The target is a globin domain-containing protein from Spirosomataceae.

Target sequence: MDARQILIIKHSWSYILLQSGQMEQMSALFYKTLFLDFPALKTLFHNDLAAQTRKFTDMMTFLVAHLQFPDELEGEMRALAQRHVAYGVHAVDYDLVGSVLLKTLARLLSERWTLELQTAWQTLYQTLSNAMQYNARQIL

Starting binder sequence: MDEFFREKLRKLLEMLKDGKLSEDNFAYYLFLLIYVNYPGIDEEEFEEFAEVFLEIAEELGIDDDKVKEYWEKAKEYFEEMMEAKFI

Here is the predicted structure of the unmutated complex.
């Protein structure tokens, strides 16, 4: 990812953080999709929407914050992949989750969802998905 | 500090002043905004934001005693999150 793509992603995430209620919508859709594909994970999360939203917000903020620090991001992606392998998460489901994430971003950002921003978020998600699948294979 | 971040900090303080944001959520979202836009800052660098914070609060007409309270809470939260390794 280039510096421009990193900047516009960080700016769009900062905008979403300040929009009342939108993090709850985004996290609810994300976890609904995740639990449909991986019901066993449901027992590891509280049904409290606020707690789920907090975890989602923290994870996404961490990922976005570390776009220019790939070594730190890779270390956390390895830890995340280890947890997902233990729960039986498979690589194919990352594509489904990514599609849902991008659609949700488009809805929340509305007229701010330019082609340039969409390309940047797609590149980010594909990079994360590849890293997650790679680290999962290293464990197996 | 760039003009984008100043605008977002102003928005956050406006939400707090208008009662649209609790003081606990203010500290949390301020931490997130700093973390995403200035990753890797330490406590000394975080305290350098105090002058910008005070400038914006003055522009918004926030009482000096309240501004100090908001800053101290945000500082305590930042220290807790850095110790706990945020994620």
């Amino acid at each position: 990812m280039d510096a421009r793509q990193i900047l516009i992603i960080k700016h769009s995430w900062s905008y979403i953080l300040l929009q009342s209620g939108q993090m709850e919508q985004m996290s609810a859709l994300f976890y609904k999709t995740l639990f449909l594909d991986f019901p066993a994970l449901k027992t590891l999360f509280h049904n409290d929407l606020a707690a789920q939203t907090r975890k989602f917000t923290d994870m996404m903020t961490f990922l976005v914050a570390h776009l220019q620090f790939p070594d730190e991001l890779e270390g956390e992606m390895r830890a995340l992949a280890q947890r997902h392998v233990a729960y039986g998460v498979h690589a194919v489901d990352y594509d489904l989750v990514g599609s849902v994430l991008l659609k949700t971003l488009a809805r929340l950002l509305s007229e701010r969802w330019t082609l340039e921003l969409q390309t940047a978020w797609q590149t980010l998600y594909q990079t994360l998905s590849n890293a997650m699948q790679y680290n999962a294979r290293q464990i197996l | 500090m760039d003009e984008f971040f100043r605008e977002k900090l102003r928005k956050l303080l406006e939400m707090l002043k208008d009662g649209k944001l609790s003081e606990d959520n203010f500290a949390y979202y301020l931490f997130l905004l700093i973390y995403v836009n200035y990753p890797g800052i330490d406590e000394e660098e975080f305290e350098e934001f105090a002058e910008v914070f005070l400038e914006i609060a003055e522009e918004l007409g926030i009482d000096d005693d309240k501004v100090k309270e908001y800053w101290e809470k945000a500082k305590e939260y930042f220290e807790e999150m850095m110790e706990a390794k945020f994620i």

All structures and binding effects here are computational predictions, with no experimental measurements behind them.

In the binder, loop residue P39 rests against target A65 and F69, and loop residue F86 against target D58, T61 and F62. Does P39I/F86L leave predicted binding unchanged?

Result: No, it drops sharply, so the starting binder remains the parent sequence, the best design so far. I39 adds contact with target H66, but L86 only grazes the target. Leucine may cover this patch less well than a flat ring, though either substitution could be responsible.

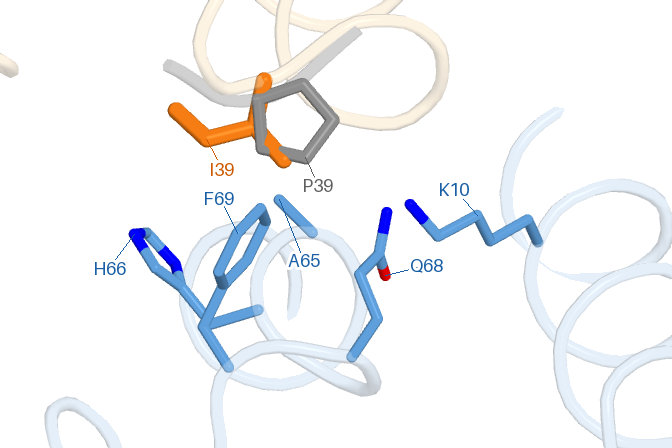
P39I near target A65, H66 and F69, with the old side chain gray, the new one orange and target residues blue. These views use one predicted model apiece and draw its polar contacts as dashes; the text counts only contacts that most of the models share.

Binder F4, in helix 1, touches target H11 and S14, while Y29, in helix 2, touches target L17. Is F4L/Y29E bad news for binding?

Result: Yes, the prediction is far worse, with no reliable binding pose. Replacing a ring with a carboxylate beside the target's nonpolar L17 is a plausible cause.

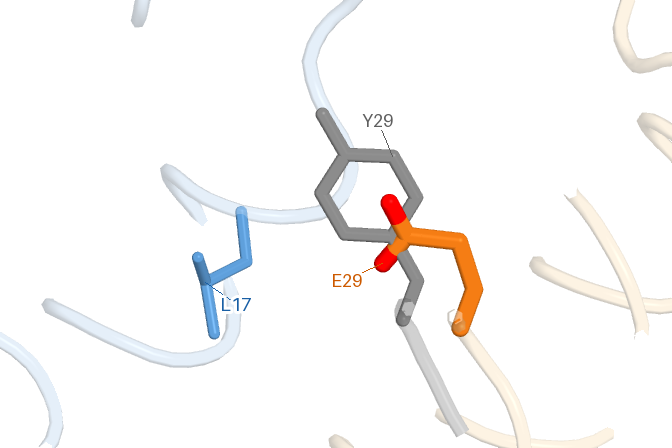
Y29E overlaid on the parent pose beside target L17.

On binder helix 2, Y28 hydrogen-bonds to target R54 and D58. V36 lies against target K10 and T61, with a backbone hydrogen bond to K10. Is Y28H/V36Q/P39W, which also replaces the proline beside target A65, harmful or helpful?

Result: Very harmful, apparently, and the model cannot place the binder with confidence. Glutamine and tryptophan may crowd sites that held compact residues.

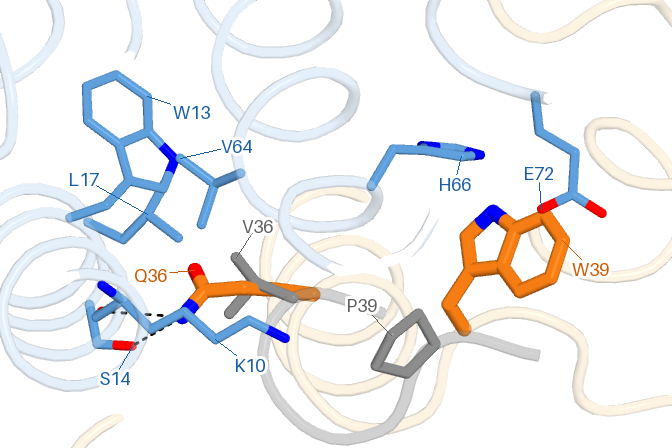
V36Q and P39W with target K10, W13, S14 and H66.

Binder K8 touches target L18 from helix 1, M15 just brushes it, and V36 sits by target K10. Would you expect K8R/M15I/V36N to destabilise the complex?

Result: Yes, it is likely much less stable, and its pose is uncertain. Asparagine may fit poorly where the branched valine sat, but the helix 1 substitutions cannot be excluded.

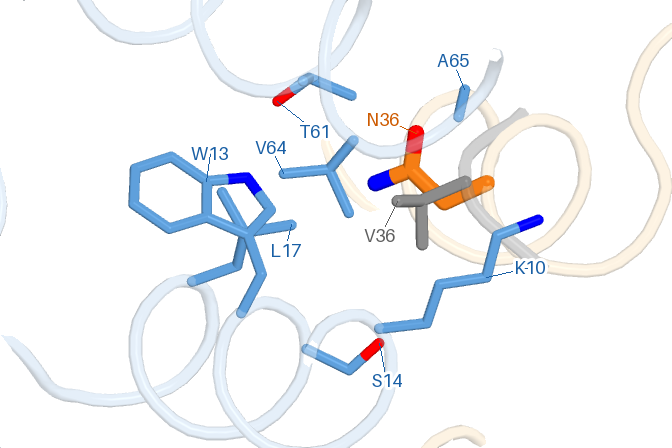
V36N overlaid on the parent pose near target K10, T61 and V64.

Binder helix 2 sets L32 against target L17 and T61, and Y35 against target F62, A65 and H66. F4 covers target H11 and S14. Would F4L/L32Y/Y35H bind less well than the parent sequence?

Result: Yes, far less well in the prediction, which yields no dependable pose. Tyrosine may be too bulky at 32, and histidine offers less nonpolar surface at 35.

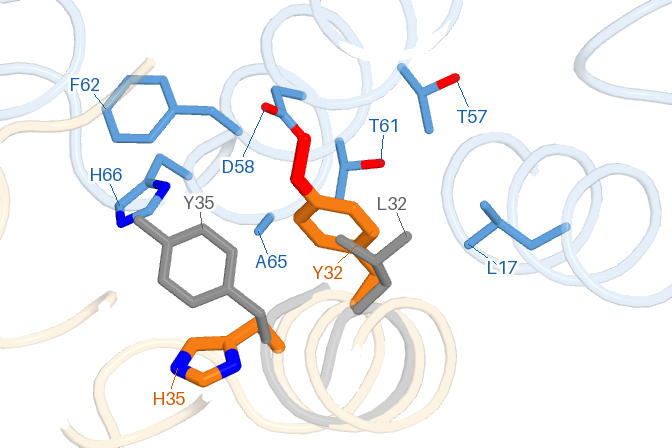
L32Y and Y35H with target L17, T61, F62 and H66.

Binder N37 hydrogen-bonds to target S14 from helix 2, V36 meets target K10, and Y28 bonds to target R54 and D58. Does Y28Q/V36W/N37L leave predicted binding unchanged?

Result: No, it falls steeply, and no clear pose emerges. Leucine's side chain cannot hydrogen-bond to the serine, and tryptophan probably needs more room than position 36 offers.

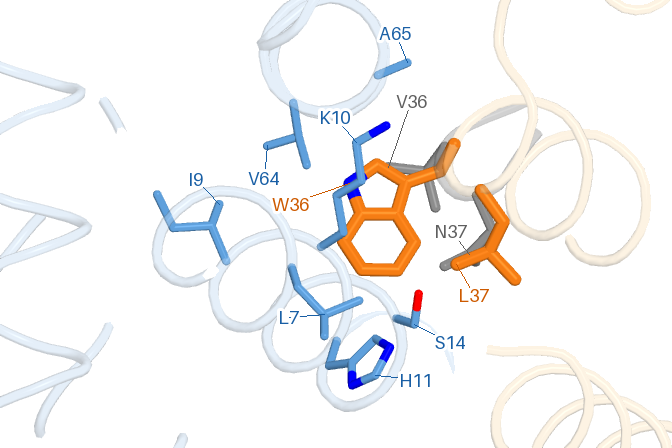
V36W and N37L overlaid on the parent pose near target K10, H11 and S14.

Binder K8 touches target L18, Y28 bonds to target R54 and D58, and M82, in helix 4, has no lasting contact. Is K8M/Y28R/M82K bad news for binding?

Result: No, it is predicted to be neither good nor bad, and the parent sequence stays. M8 adds contact with target S14. R28 forms a salt bridge with target D58 and bonds to the backbone of R54, but also brings two positive charges together. Binder Y77 loses its hydrogen bond to R54, so gains and losses may cancel.

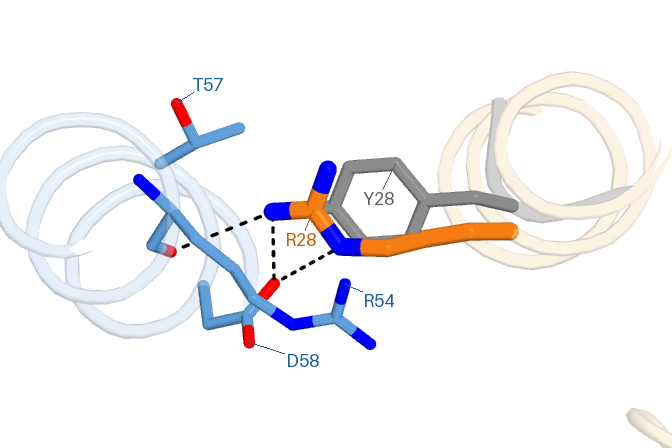
Y28R with target R54, T57 and D58.

Binder L32 lies on target L17 and T61, and F86 on target D58, T61 and F62. Is L32E/F86Y harmful or helpful?

Result: Strongly harmful, according to the model, which finds no convincing pose. Glutamate would put a charge on a largely nonpolar patch near the target's acidic D58, a likely penalty.

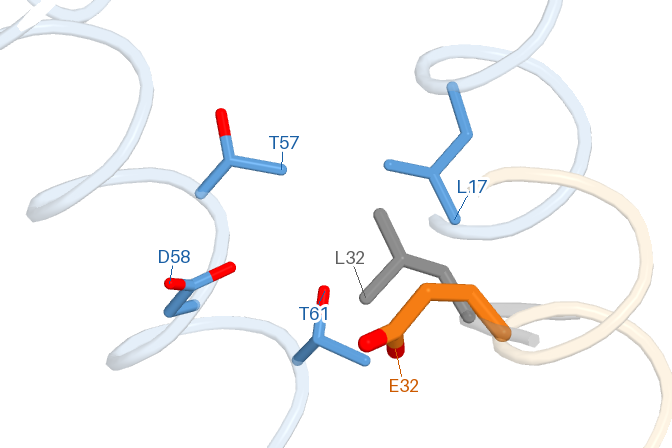
L32E overlaid on the parent pose near target L17, D58 and T61.

Binder Y77, in helix 4, hydrogen-bonds to target R54, while V36 and P39 meet target K10 and A65 respectively. Would you expect V36Q/P39M/Y77D to destabilise the complex?

Result: Yes, probably severely, and the binder's placement is unresolved. Aspartate could attract the arginine but may be too short to reach it. Longer side chains at 36 and 39 are again suspects.

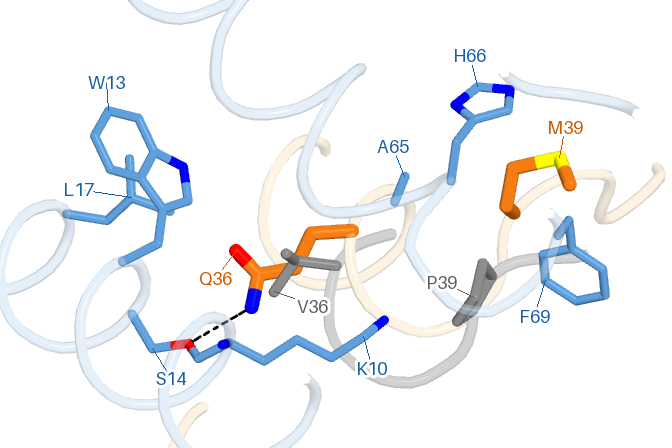
V36Q and P39M with target K10, S14, A65 and F69.

Binder F4 covers target H11 and S14, and F86 covers target D58, T61 and F62. Would F4K/F86M bind less well than the parent sequence?

Result: Yes, it is predicted to bind much less well, without a trustworthy pose. Two rigid rings become flexible chains, which may remove support from both ends of the binder.

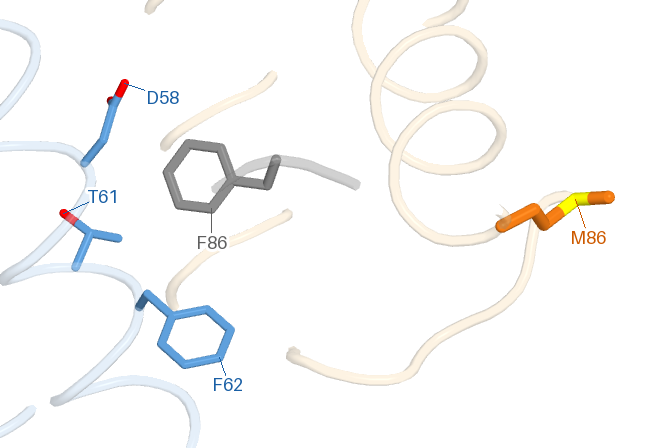
F86M overlaid on the parent pose near target D58, T61 and F62.

Binder Y35, P39 and F86 together cover the target surface around F62 and A65. Does Y35H/P39M/F86Q leave predicted binding unchanged?

Result: No, it declines greatly, and the pose is in doubt. More polar residues at 35 and 86 probably suit the target's F62 poorly.

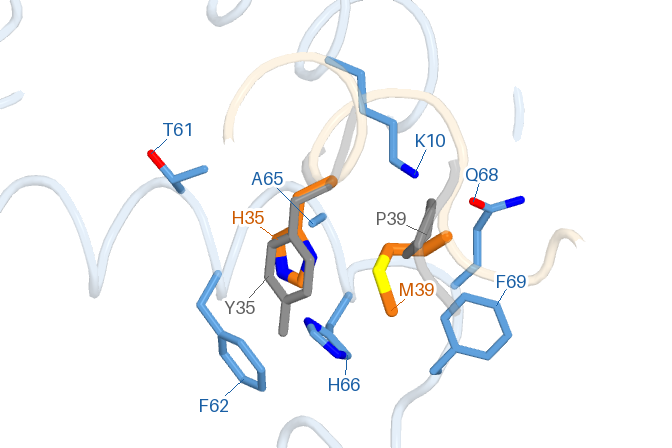
P39M and Y35H with target F62, A65, H66 and F69.

On binder helix 1, K11 rests against target L18 and M15 only skims it. Is K11E/M15Q bad news for binding?

Result: No, the prediction is good news, and this variant becomes the parent sequence. E11 makes only slight contact with target L18, but Q15 hydrogen-bonds to that residue's backbone. The amide may secure this edge of the interface, although the charge reversal could also contribute.

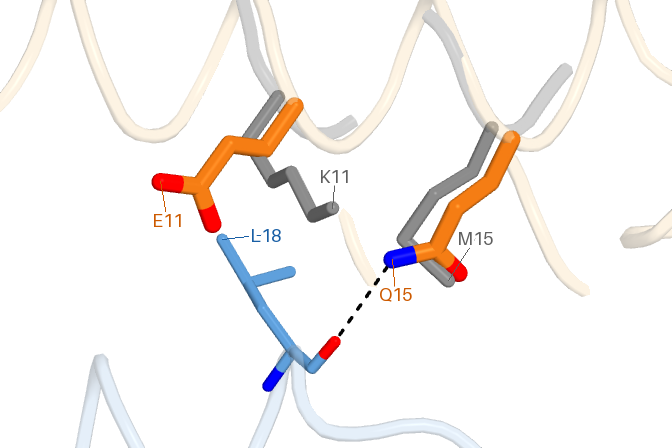
M15Q and K11E beside target L18.

In the new parent sequence, terminal I87 touches target D58, M59 and F62, and L32 still touches target L17 and T61. Is L32V/I87L harmful or helpful?

Result: Very harmful, the model suggests. V32 keeps the same partners, but binder L87 and Y35 both lose contact with target F62. Uncovering that ring may explain the cost of such conservative substitutions.

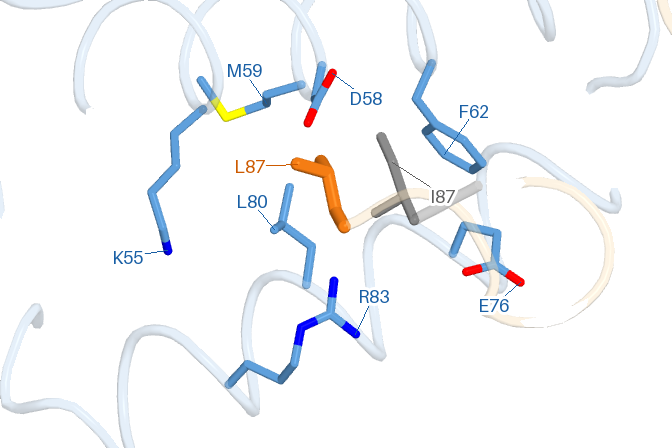
I87L with target D58, M59 and F62.

Binder K8 touches target L18, Y28 bonds to target R54 and D58, and F86 lies on target D58, T61 and F62. Would you expect K8Y/Y28V/F86S to destabilise the complex?

Result: Yes, it is likely less stable. Y8 gains a hydrogen bond to target H11, but V28 hardly reaches target R54 and S86 makes no consistent contact. Those losses presumably outweigh the gain. The contacts do not explain why this variant suffers less than earlier ones altered at 86.

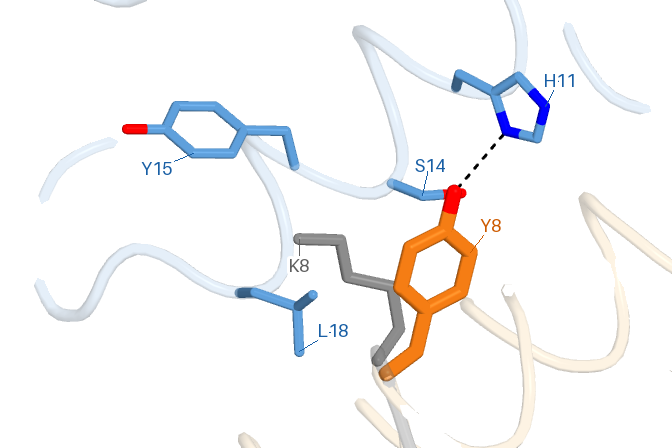
K8Y with target H11, S14 and L18.

Binder L12, in helix 1, touches target L18, L32 touches target L17 and T61, and P39 touches target A65 and F69. Would L12M/L32A/P39S bind less well than the parent sequence?

Result: Yes, far less well by prediction. M12 keeps its partner, and S39 hydrogen-bonds to target K10 and the A65 backbone. However, A32 scarcely reaches the target, and binder Y28 loses its bond to target R54. The new polar contacts seem unable to replace the lost packing.

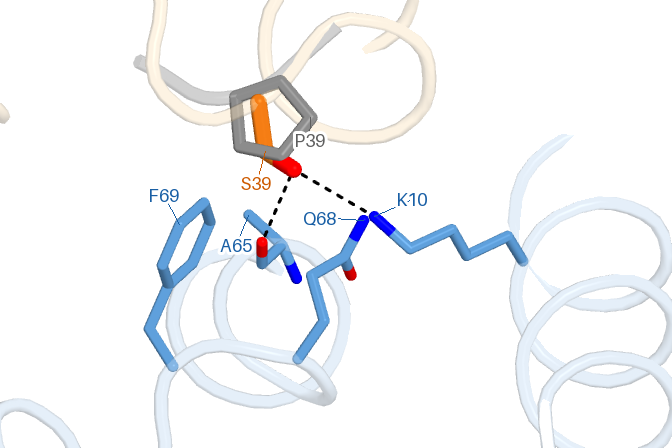
P39S with target K10, A65 and F69.

Binder L32, Y35 and V36 form a face of helix 2 that spans target K10, L17, T61 and F62. Does L32M/Y35D/V36R leave predicted binding unchanged?

Result: No, it falls markedly, and the binder adopts a different pose. M32 moves to target K10, H11 and S14, R36 bonds to S14 and the H11 backbone, and D35 only brushes H11. Two new charges probably make this face incompatible with its original site.

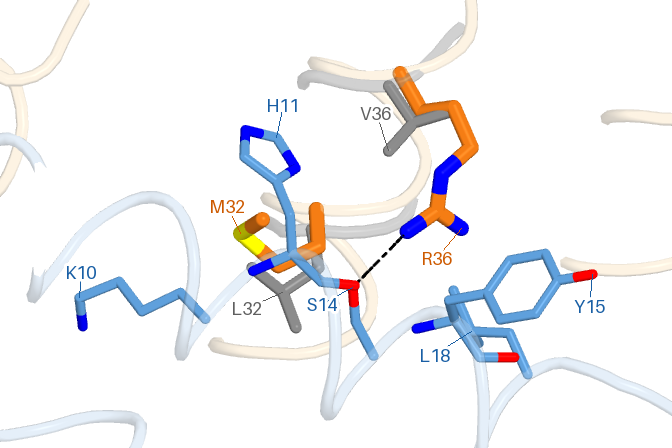
V36R and L32M near target K10, H11 and S14, with the old binder overlaid on the new pose.

Binder F4 meets target H11 and S14, while L32 bridges target L17 and T61. Is F4Y/L32I bad news for binding?

Result: Yes, the prediction is much worse. The pose shifts, Y4 keeps only target H11, and I32 keeps only target L17. Binder Q15 and Y28 lose their bonds to target L18 and R54. An added hydroxyl or a moved branch may be enough to upset the fit.

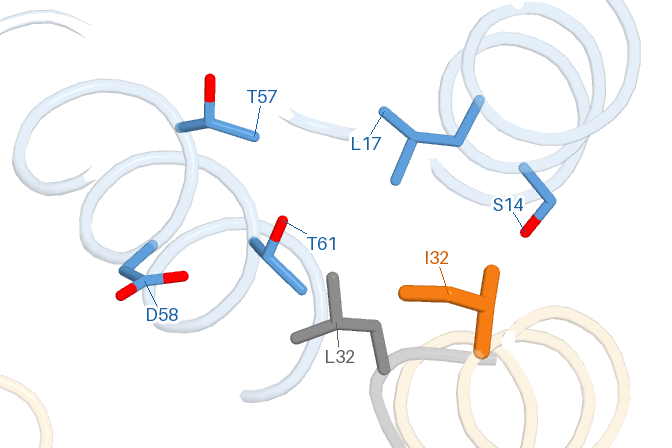
L32I with target L17, T57 and T61.

Binder R6, in helix 1, has no regular target contact, V36 sits against target K10 and T61, and N37 bonds to target S14. Is R6K/V36T/N37H harmful or helpful?

Result: Helpful, apparently, and the variant becomes the parent sequence. T36 keeps the backbone bond to target K10, while H37 preserves the S14 bond and adds packing against K10. Binder L32, Y35 and M81 gain contacts with target T57, T61 and D58 respectively, though I87 loses its former partners. Threonine's valine-like shape and histidine's polar ring plausibly suit this site, but no substitution is tested alone.

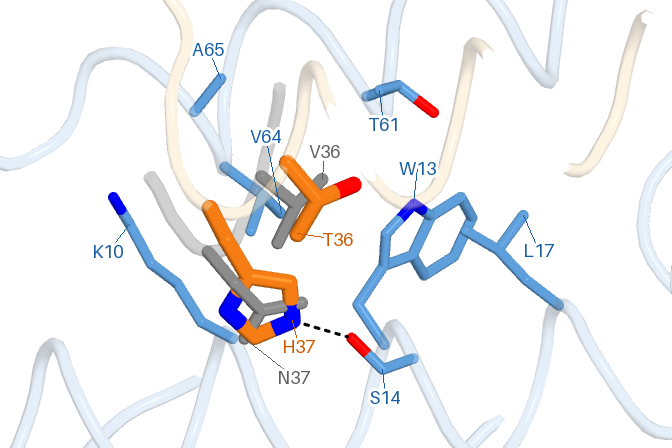
V36T and N37H with target K10, S14 and T61.

The best design carries R6K/K11E/M15Q/V36T/N37H. It is predicted to bind far better than the starting binder, with a confidently modelled interface.

Final binder sequence: MDEFFKEKLRELLEQLKDGKLSEDNFAYYLFLLIYTHYPGIDEEEFEEFAEVFLEIAEELGIDDDKVKEYWEKAKEYFEEMMEAKFI

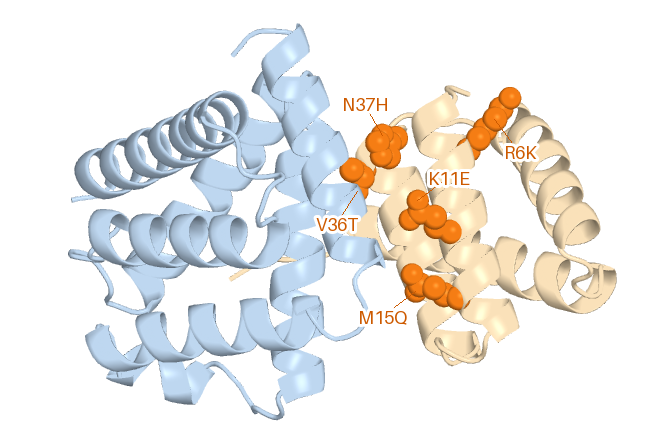
The whole final complex, with the target pale blue, the binder pale orange and substituted side chains as orange spheres.

The predictions favor a binder whose helix 2 fits closely against this target. Leucine at 32 covers target L17, T57 and T61, and tyrosine at 35 covers target T61, F62, A65 and H66. Every variant replacing either fares far worse, although always alongside other substitutions. Position 36 appears to need a small, branched side chain, valine or threonine, beside target K10. Position 37 suits a hydrogen-bonding partner for target S14, with histidine also covering K10.

Around that core, the predictions favor keeping binder F4, Y29, P39 and F86, a long side chain at 28 that can bond to target D58, and glutamine at 15 to reach the backbone of target L18. They argue against charges at 29, 32, 35 or 36, bulk at 36, and giving up close packing for an extra hydrogen bond.